# Side-chain replacements in a nanobody against a betaproteobacterial thioesterase

The surface covered by the nanobody (VHH) joined a strand near the target's N-terminus to parts of two helices and a short loop. The target was a thioesterase, or possibly one domain of it, from unclassified Betaproteobacteria. All structures and binding effects described here were computed, and none was measured.

Target sequence: MEATEKKLIWSQKLIVRWSDLDANGHVNNAVFFTYYEQSRIDWLQSIIGQTTPDGYGAVVKKTSCTYLQPVNYPATLDIKLFVGKAGRTSFPTYSEIWTAKSSPEKVAEGDAIMVWVNRETGKPHALPDFLRELLVS

Starting nanobody: QVQLQESGGGLVQAGGSLRLSCAASGTDFIIPFMGWYRQAPGKERELVAGIYYGGSTKYADSVKSRFTISRDNAKNTVYLQMNSLKPEDTAVYYCAAIAFIEGKIIYWGQGTQVTVSS

Predicted structure:
Amino acid sequence: MEATEKKLIWSQKLIVRWSDLDANGHVNNAVFFTYYEQSRIDWLQSIIGQTTPDGYGAVVKKTSCTYLQPVNYPATLDIKLFVGKAGRTSFPTYSEIWTAKSSPEKVAEGDAIMVWVNRETGKPHALPDFLRELLVS
Amino acid sequence: QVQLQESGGGLVQAGGSLRLSCAASGTDFIIPFMGWYRQAPGKERELVAGIYYGGSTKYADSVKSRFTISRDNAKNTVYLQMNSLKPEDTAVYYCAAIAFIEGKIIYWGQGTQVTVSS
């Protein structure tokens, strides 16, 4: 994962739910991806004012998670979303999840390569200018 | 710290027009949403018009078709064109900027008075 330069663009509180846990009593590893997804959606909505794109949107091409500490219930976490350098149709996102303590500790990192697509055709489309302006140049 | 500087308020006759401007400074991050709120004496502050970085807009029902919001992203500046003004539009108009870098934070301007006389 290239992390030469990235820009913080979103932060929010994340409340762990009982149903997020697996049989070991920790947040299920797959659930972390839903945390990353929600933060990307909330960020994009904050920029364009829509919850459901009408003709274009961002989809995940590749995503990964690095697990640093198990997360128990109950917990409140902080998620931070960063963006990186734009390609023609794509851009990387980098997410961090931290404990919401006075001495915060990182519990996970989540990365994704996002692609801007025409939802009618399913084909990649060049990033719109407003989005390119938000990203690392 | 984000600082918002409003201009363009004043006294105008009913049916007249005003254009408000608000420039944001003191930030190196993108401001996802900018807008105008207003507060008349004894009333709660209400959203008048807002505009997202991507260009989408929202308006209070009471000002639809009369007010137009726009923004210049390069200058971090938002404009409110107010046409067909009515006495009930009289209020202090506040520029607002909303960012999400450290959770949701609303930054407010000092306010500019708009007075519409009949």

Residues are numbered sequentially along each chain, rather than by an antibody scheme. The target's strand contributed Leu8 to Ser11, one helix ran through Trp43 to Ile48 before the loop at Gly49, and the other supplied Phe130, Glu133 and Leu134. Each candidate was compared with the template, meaning the best design so far, which was initially the starting nanobody.

## 1. p.Glu102Pro

Glu102, in the binder's CDR3, only brushed target Ser11. The model suggested that p.Glu102Pro likely disfavored complex formation. Proline made the same faint contact, so the contacts offered no explanation, though its rigid ring may have constrained the loop. The template was kept.

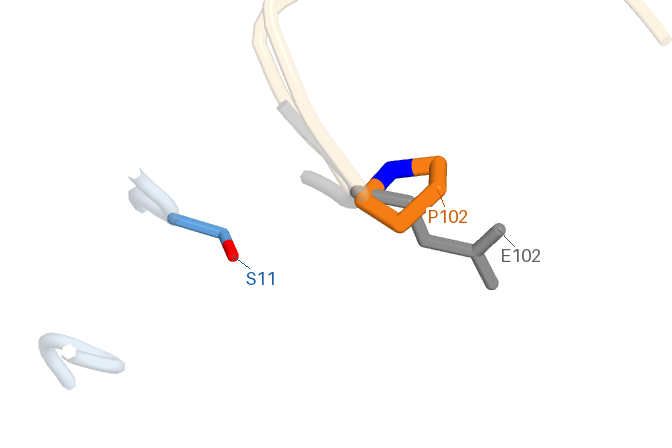
The p.Glu102Pro site near target Ser11, with the old side chain gray, the new one orange and target residues blue. The close-ups each come from a single predicted structure, whose polar contacts are dashed; the text follows the consensus of the predictions, so the two can differ.

## 2. p.Pro32Ile/p.Phe100Leu

Pro32 in CDR1 rested against target Ser46 and Ile47. Phe100 in CDR3 lay against target Trp10 and Ser46, with a backbone hydrogen bond to Ser11. With both replacements, the binder was predicted to hold the target less firmly.

Ile32 only grazed the helix, and Leu100 retained just Trp10. Binder Tyr52 also lost target Ser46, and binder Ile101 lost target Ile9. The fit seemed to have loosened broadly, but neither replacement could be singled out. Both were dropped.

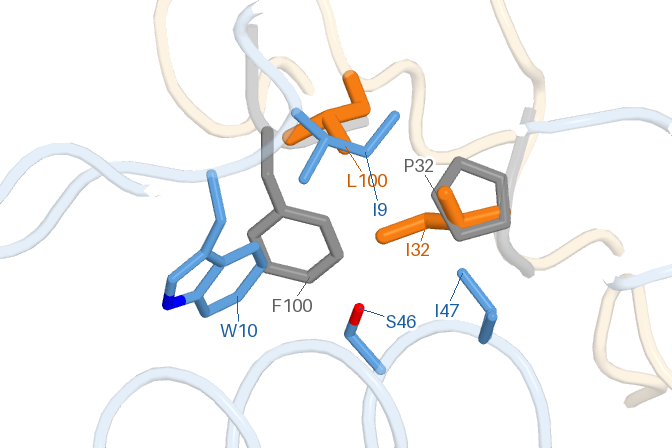
The p.Pro32Ile/p.Phe100Leu sites with target Ile9, Trp10, Ser46 and Ile47, the old binder laid onto the new pose.

## 3. p.Tyr53Lys

Tyr53 in CDR2 nestled against target Ile47, Phe130 and Leu134, hydrogen-bonded to Glu133, and formed a backbone hydrogen bond with Ile47. The prediction marked p.Tyr53Lys as probably a much worse binder, and no reliable complex emerged. Lysine could in principle pair with Glu133, but its flexible, charged chain was presumably a poor substitute for a ring on this hydrophobic patch. Tyr53 stayed.

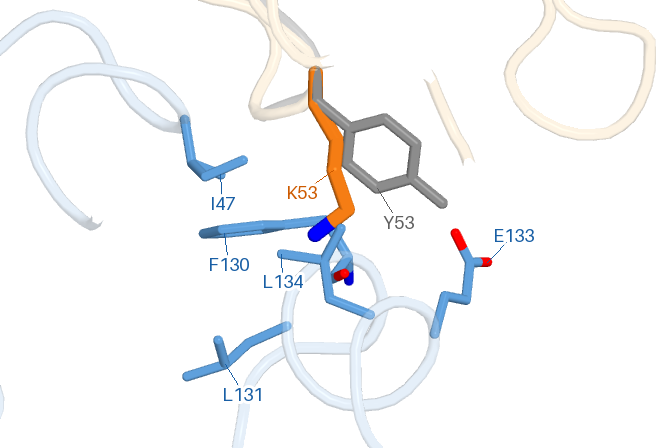
The p.Tyr53Lys variant laid onto the template's pose, near target Ile47, Phe130, Glu133 and Leu134.

## 4. p.Tyr52Lys

Tyr52, also in CDR2, covered target Ser46 through Gly49, where the helix ended. Our calculations indicated that p.Tyr52Lys strongly disfavored complex formation. The candidate could not be placed with confidence, perhaps because lysine lacked the broad face needed to span that uncharged stretch. It was set aside.

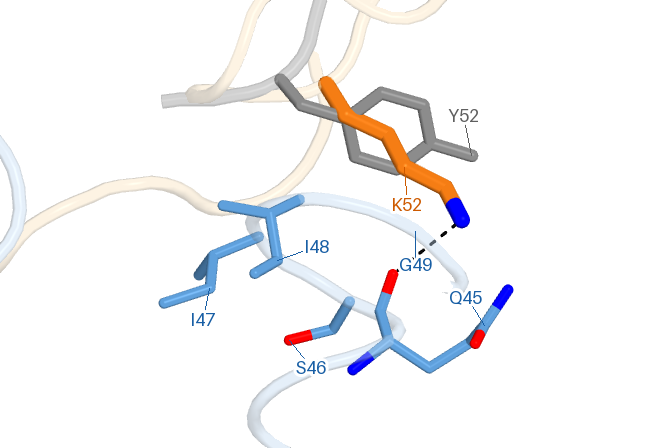
The p.Tyr52Lys site beside target Gln45 through Gly49.

## 5. p.Ile30Ser/p.Glu102Phe

Ile30 in CDR1 touched target Leu134, while Glu102 lay just within reach of target Ser11. In the model, p.Ile30Ser/p.Glu102Phe likely disfavored complex formation by a wide margin, leaving no trustworthy binding arrangement. Serine may have given up useful hydrophobic contact, or phenylalanine may have disturbed CDR3. The pair could not distinguish these possibilities and was discarded.

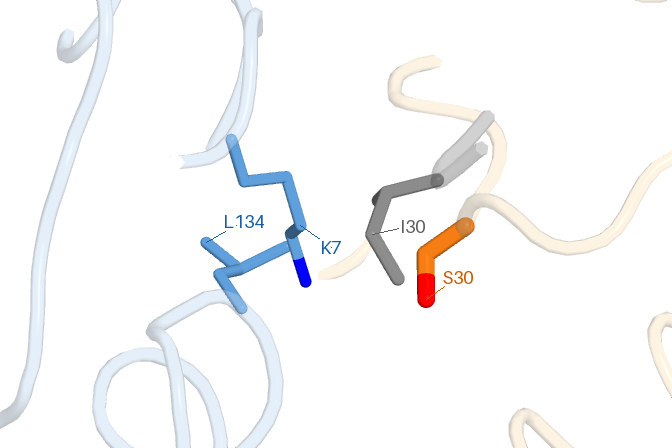
The p.Ile30Ser site near target Lys7 and Leu134, with the variant laid onto the template's pose.

## 6. p.Phe100Lys

The binder's Phe100 bridged target Trp10 on the strand and Ser46 on the helix. With p.Phe100Lys, the binder was expected to hold the target far less firmly, and its placement became uncertain. Putting a charge where an aromatic ring had met tryptophan probably sacrificed close contact and made shedding water more costly. Phe100 was retained.

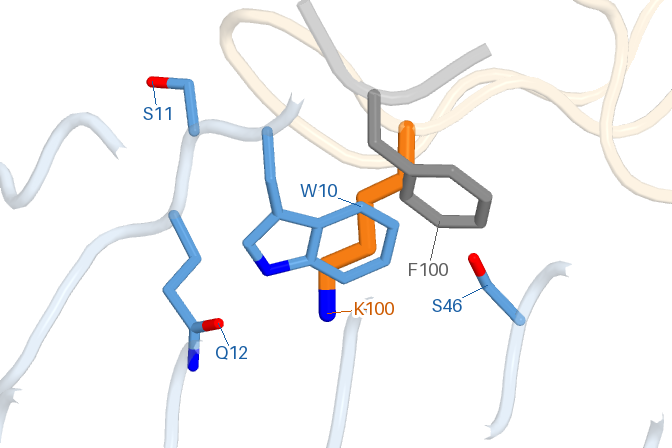
The p.Phe100Lys site with target Trp10, Ser11, Gln12 and Ser46.

## 7. p.Tyr53His

Binder Tyr53 combined hydrophobic contact across both target helices with a hydrogen bond to Glu133. The calculations classed p.Tyr53His as probably a neutral change.

Histidine kept the contacts with target Ile47, Phe130, Leu134 and Glu133. It lost the backbone bond with Ile47 but bonded to the backbone of Phe130. Meanwhile, binder Ile30 reached target Glu133, and binder Ile101 gained a backbone hydrogen bond to target Ser11. A smaller aromatic ring with a polar edge apparently served equally well. With no predicted gain, the template was unchanged.

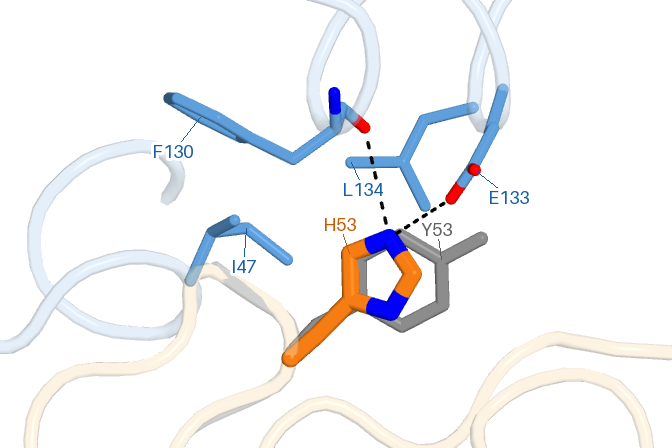
The p.Tyr53His site among target Ile47, Phe130, Glu133 and Leu134.

## 8. p.Asp28Thr/p.Glu102Asn

Asp28 in CDR1 had no consistent contact with the target, and Glu102 only skimmed its Ser11. Our calculations indicated that p.Asp28Thr/p.Glu102Asn disfavored complex formation. The new residues were just as peripheral, and binder Ile101 even gained a backbone hydrogen bond to target Ser11. The contacts did not explain the decline, and neither replacement was carried forward.

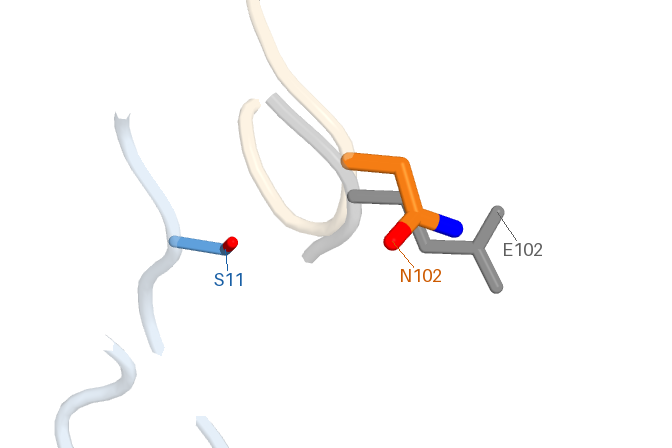
The p.Glu102Asn site beside target Ser11.

## 9. p.Tyr53Asn

The ring of binder Tyr53 lay against target Ile47, Phe130 and Leu134, within bonding reach of Glu133. According to the model, p.Tyr53Asn likely disfavored complex formation severely, with no dependable pose. Asparagine can hydrogen-bond much as histidine does, so the difference suggested that the ring itself mattered. The template kept tyrosine.

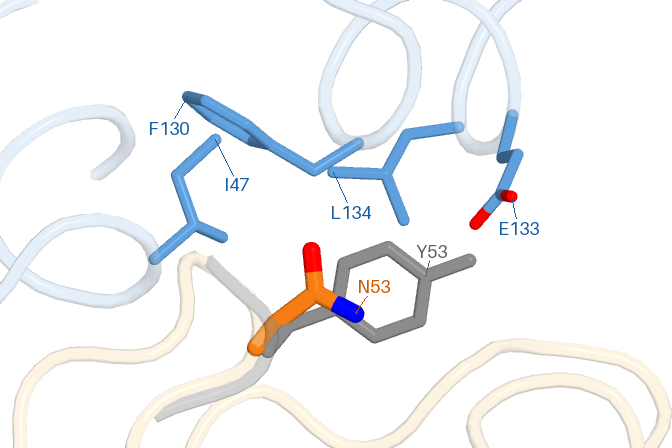
The p.Tyr53Asn site with target Ile47, Phe130, Glu133 and Leu134.

## 10. p.Phe100Leu

This candidate changed only Phe100, the binder residue touching target Trp10 and Ser46 and bonded through its backbone to Ser11. With p.Phe100Leu, the modelled binder held the target less firmly.

Leucine still reached Trp10 and Ser46, but the Ser11 bond disappeared. Binder Pro32 and Tyr53 lost their close fit against target Ile47, and binder Ile101 lost target Leu8. Hydrophobicity alone seemed insufficient, as the flat phenyl ring may have helped seat the neighboring loops. Leucine was not adopted.

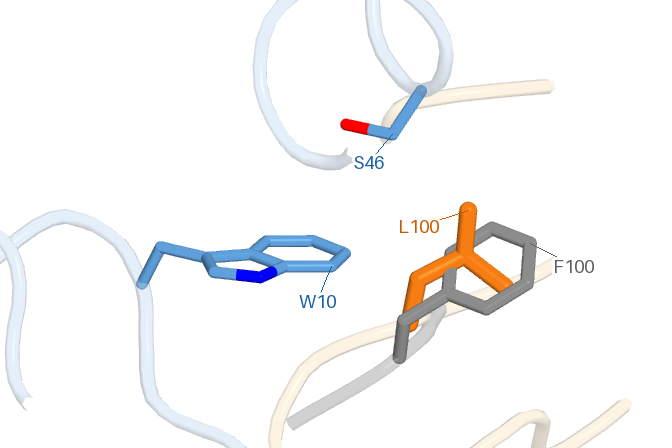
The p.Phe100Leu site with target Trp10 and Ser46, the old binder laid onto the new pose.

## 11. p.Gly103Pro

Gly103 in CDR3 made only glancing contact with target Ser11. The prediction labelled p.Gly103Pro as probably a far worse binder, and gave no credible complex. Glycine permits backbone angles that proline cannot adopt, so the replacement may have distorted the loop carrying Phe100 and Ile101. Gly103 remained.

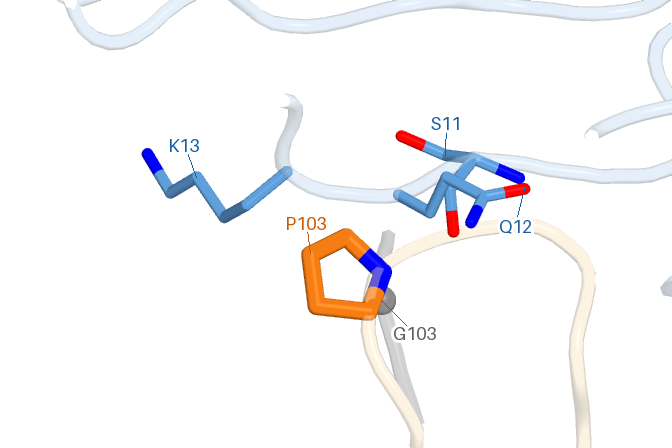
The p.Gly103Pro variant laid onto the template's pose, near target Ser11, Gln12 and Lys13.

## 12. p.Tyr53Gly

This replacement removed the binder side chain that met target Ile47, Phe130, Glu133 and Leu134. Our calculations indicated that p.Tyr53Gly heavily disfavored complex formation, and the binder found no well-defined position. Glycine could still offer backbone hydrogen bonds, so the missing ring was again a plausible cause, perhaps along with added flexibility. The template stood.

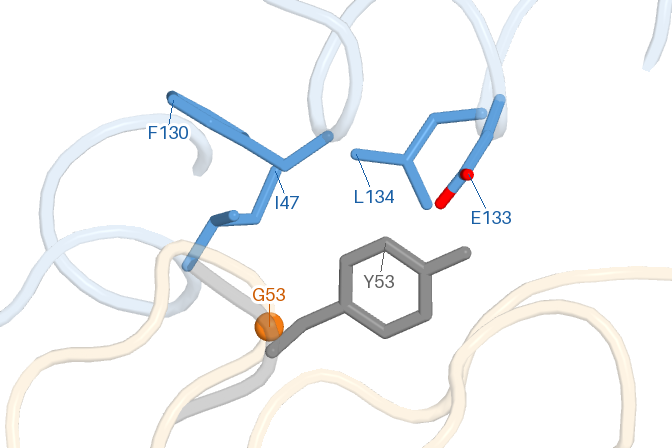
The p.Tyr53Gly site facing target Ile47, Phe130, Glu133 and Leu134.

## 13. p.Gly54Ser/p.Ser56Thr

In CDR2, Gly54 formed a backbone hydrogen bond with target Ile47, and Ser56 bonded to the backbone of target Ile48. The model suggested that p.Gly54Ser/p.Ser56Thr likely favored complex formation.

Both bonds survived. Ser54 also hydrogen-bonded to the backbone of Ile47 and Ile48, and settled against Ile48 and Phe130. Helix ends expose backbone carbonyls, which may explain why a small hydroxyl side chain suited this spot. The added contacts came from Ser54, but neither replacement was tested alone, so the credit belonged to the pair. This candidate became the template.

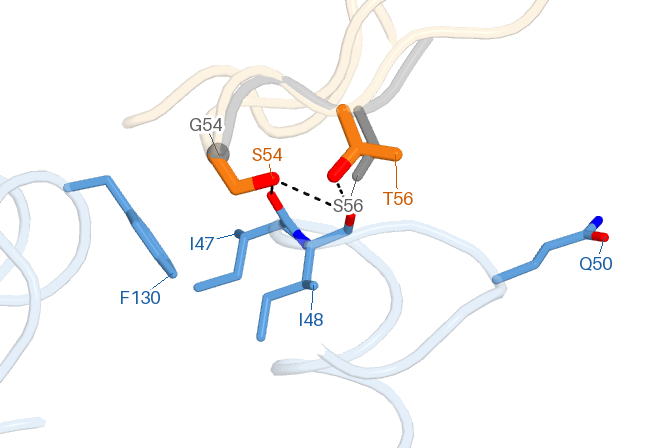
The p.Gly54Ser/p.Ser56Thr sites with target Ile47, Ile48, Gln50 and Phe130.

## 14. p.Ile30Tyr

Binder Ile30 had touched only target Leu134. With p.Ile30Tyr, the binder was predicted to hold the target more firmly.

Tyrosine kept Leu134, extended to target Ile9 and Ile47, and hydrogen-bonded to Trp43 and the backbone of Ile9. Binder Glu102 also gained a backbone hydrogen bond to target Ser11. The longer side chain probably filled space between the strand and the helices, its ring meeting hydrophobic residues and its hydroxyl finding polar partners. Tyr30 joined Ser54 and Thr56 in the template.

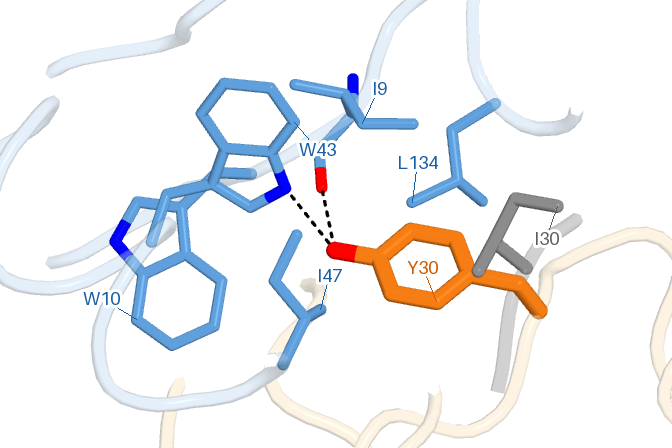
The p.Ile30Tyr site among target Ile9, Trp10, Trp43, Ile47 and Leu134.

## 15. p.Tyr52Ile/p.Phe100Tyr

In this template, binder Tyr52 covered target Ile47, Ile48 and Gly49, while binder Phe100 touched target Trp10 and Ser46. The calculations rated p.Tyr52Ile/p.Phe100Tyr as probably a much worse binder.

Ile52 retained only Ile48, whereas Tyr100 kept both partners. Binder Tyr30 gained contact with target Trp43 and a hydrogen bond to Ser46, but lost its bond to the Ile9 backbone. Binder Tyr53 and Thr56 lost their bonds to the backbone of target Ile47 and Ile48, respectively. Removing the ring at position 52 may have unseated CDR2, although an effect of Tyr100 could not be excluded. Both replacements were dropped.

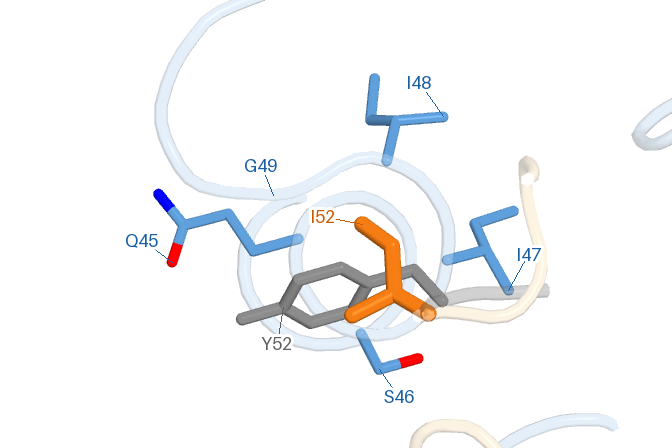
The p.Tyr52Ile site beside target Gln45 through Gly49.

## The resulting design

The best design was candidate 14, carrying p.Ile30Tyr/p.Gly54Ser/p.Ser56Thr. It was predicted to bind far better than the starting nanobody, with a confidently modelled interface.

Final nanobody: QVQLQESGGGLVQAGGSLRLSCAASGTDFYIPFMGWYRQAPGKERELVAGIYYSGTTKYADSVKSRFTISRDNAKNTVYLQMNSLKPEDTAVYYCAAIAFIEGKIIYWGQGTQVTVSS

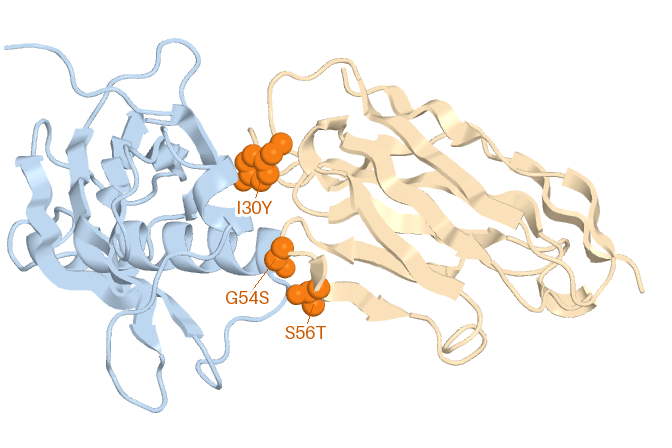
The whole final complex, with the target pale blue, the binder pale orange and the side chains that differ from the start shown as orange spheres.

## What this target wants from a binder

The predictions favored aromatic side chains at binder positions 30, 52, 53 and 100. Tyr30 linked the target's strand to its helices, Tyr52 covered the helix end, and Phe100 suited Trp10 and Ser46 better than leucine did. Position 53 called for a ring able to hydrogen-bond, either tyrosine or histidine, against target Ile47, Phe130, Glu133 and Leu134. Around these, the predictions favored the small hydroxyl-bearing pair Ser54 and Thr56 beside the target backbone at Ile47 and Ile48, while the unchanged Pro32 and Ile101 supplied contact with the helix and strand.

The calculations argued against lysine at binder positions 52, 53 or 100, asparagine or glycine at 53, and proline at 102 or 103. Every candidate that replaced Glu102 was predicted to bind less well, though only proline was tried alone, so even a residue with little target contact should not be assumed free to change.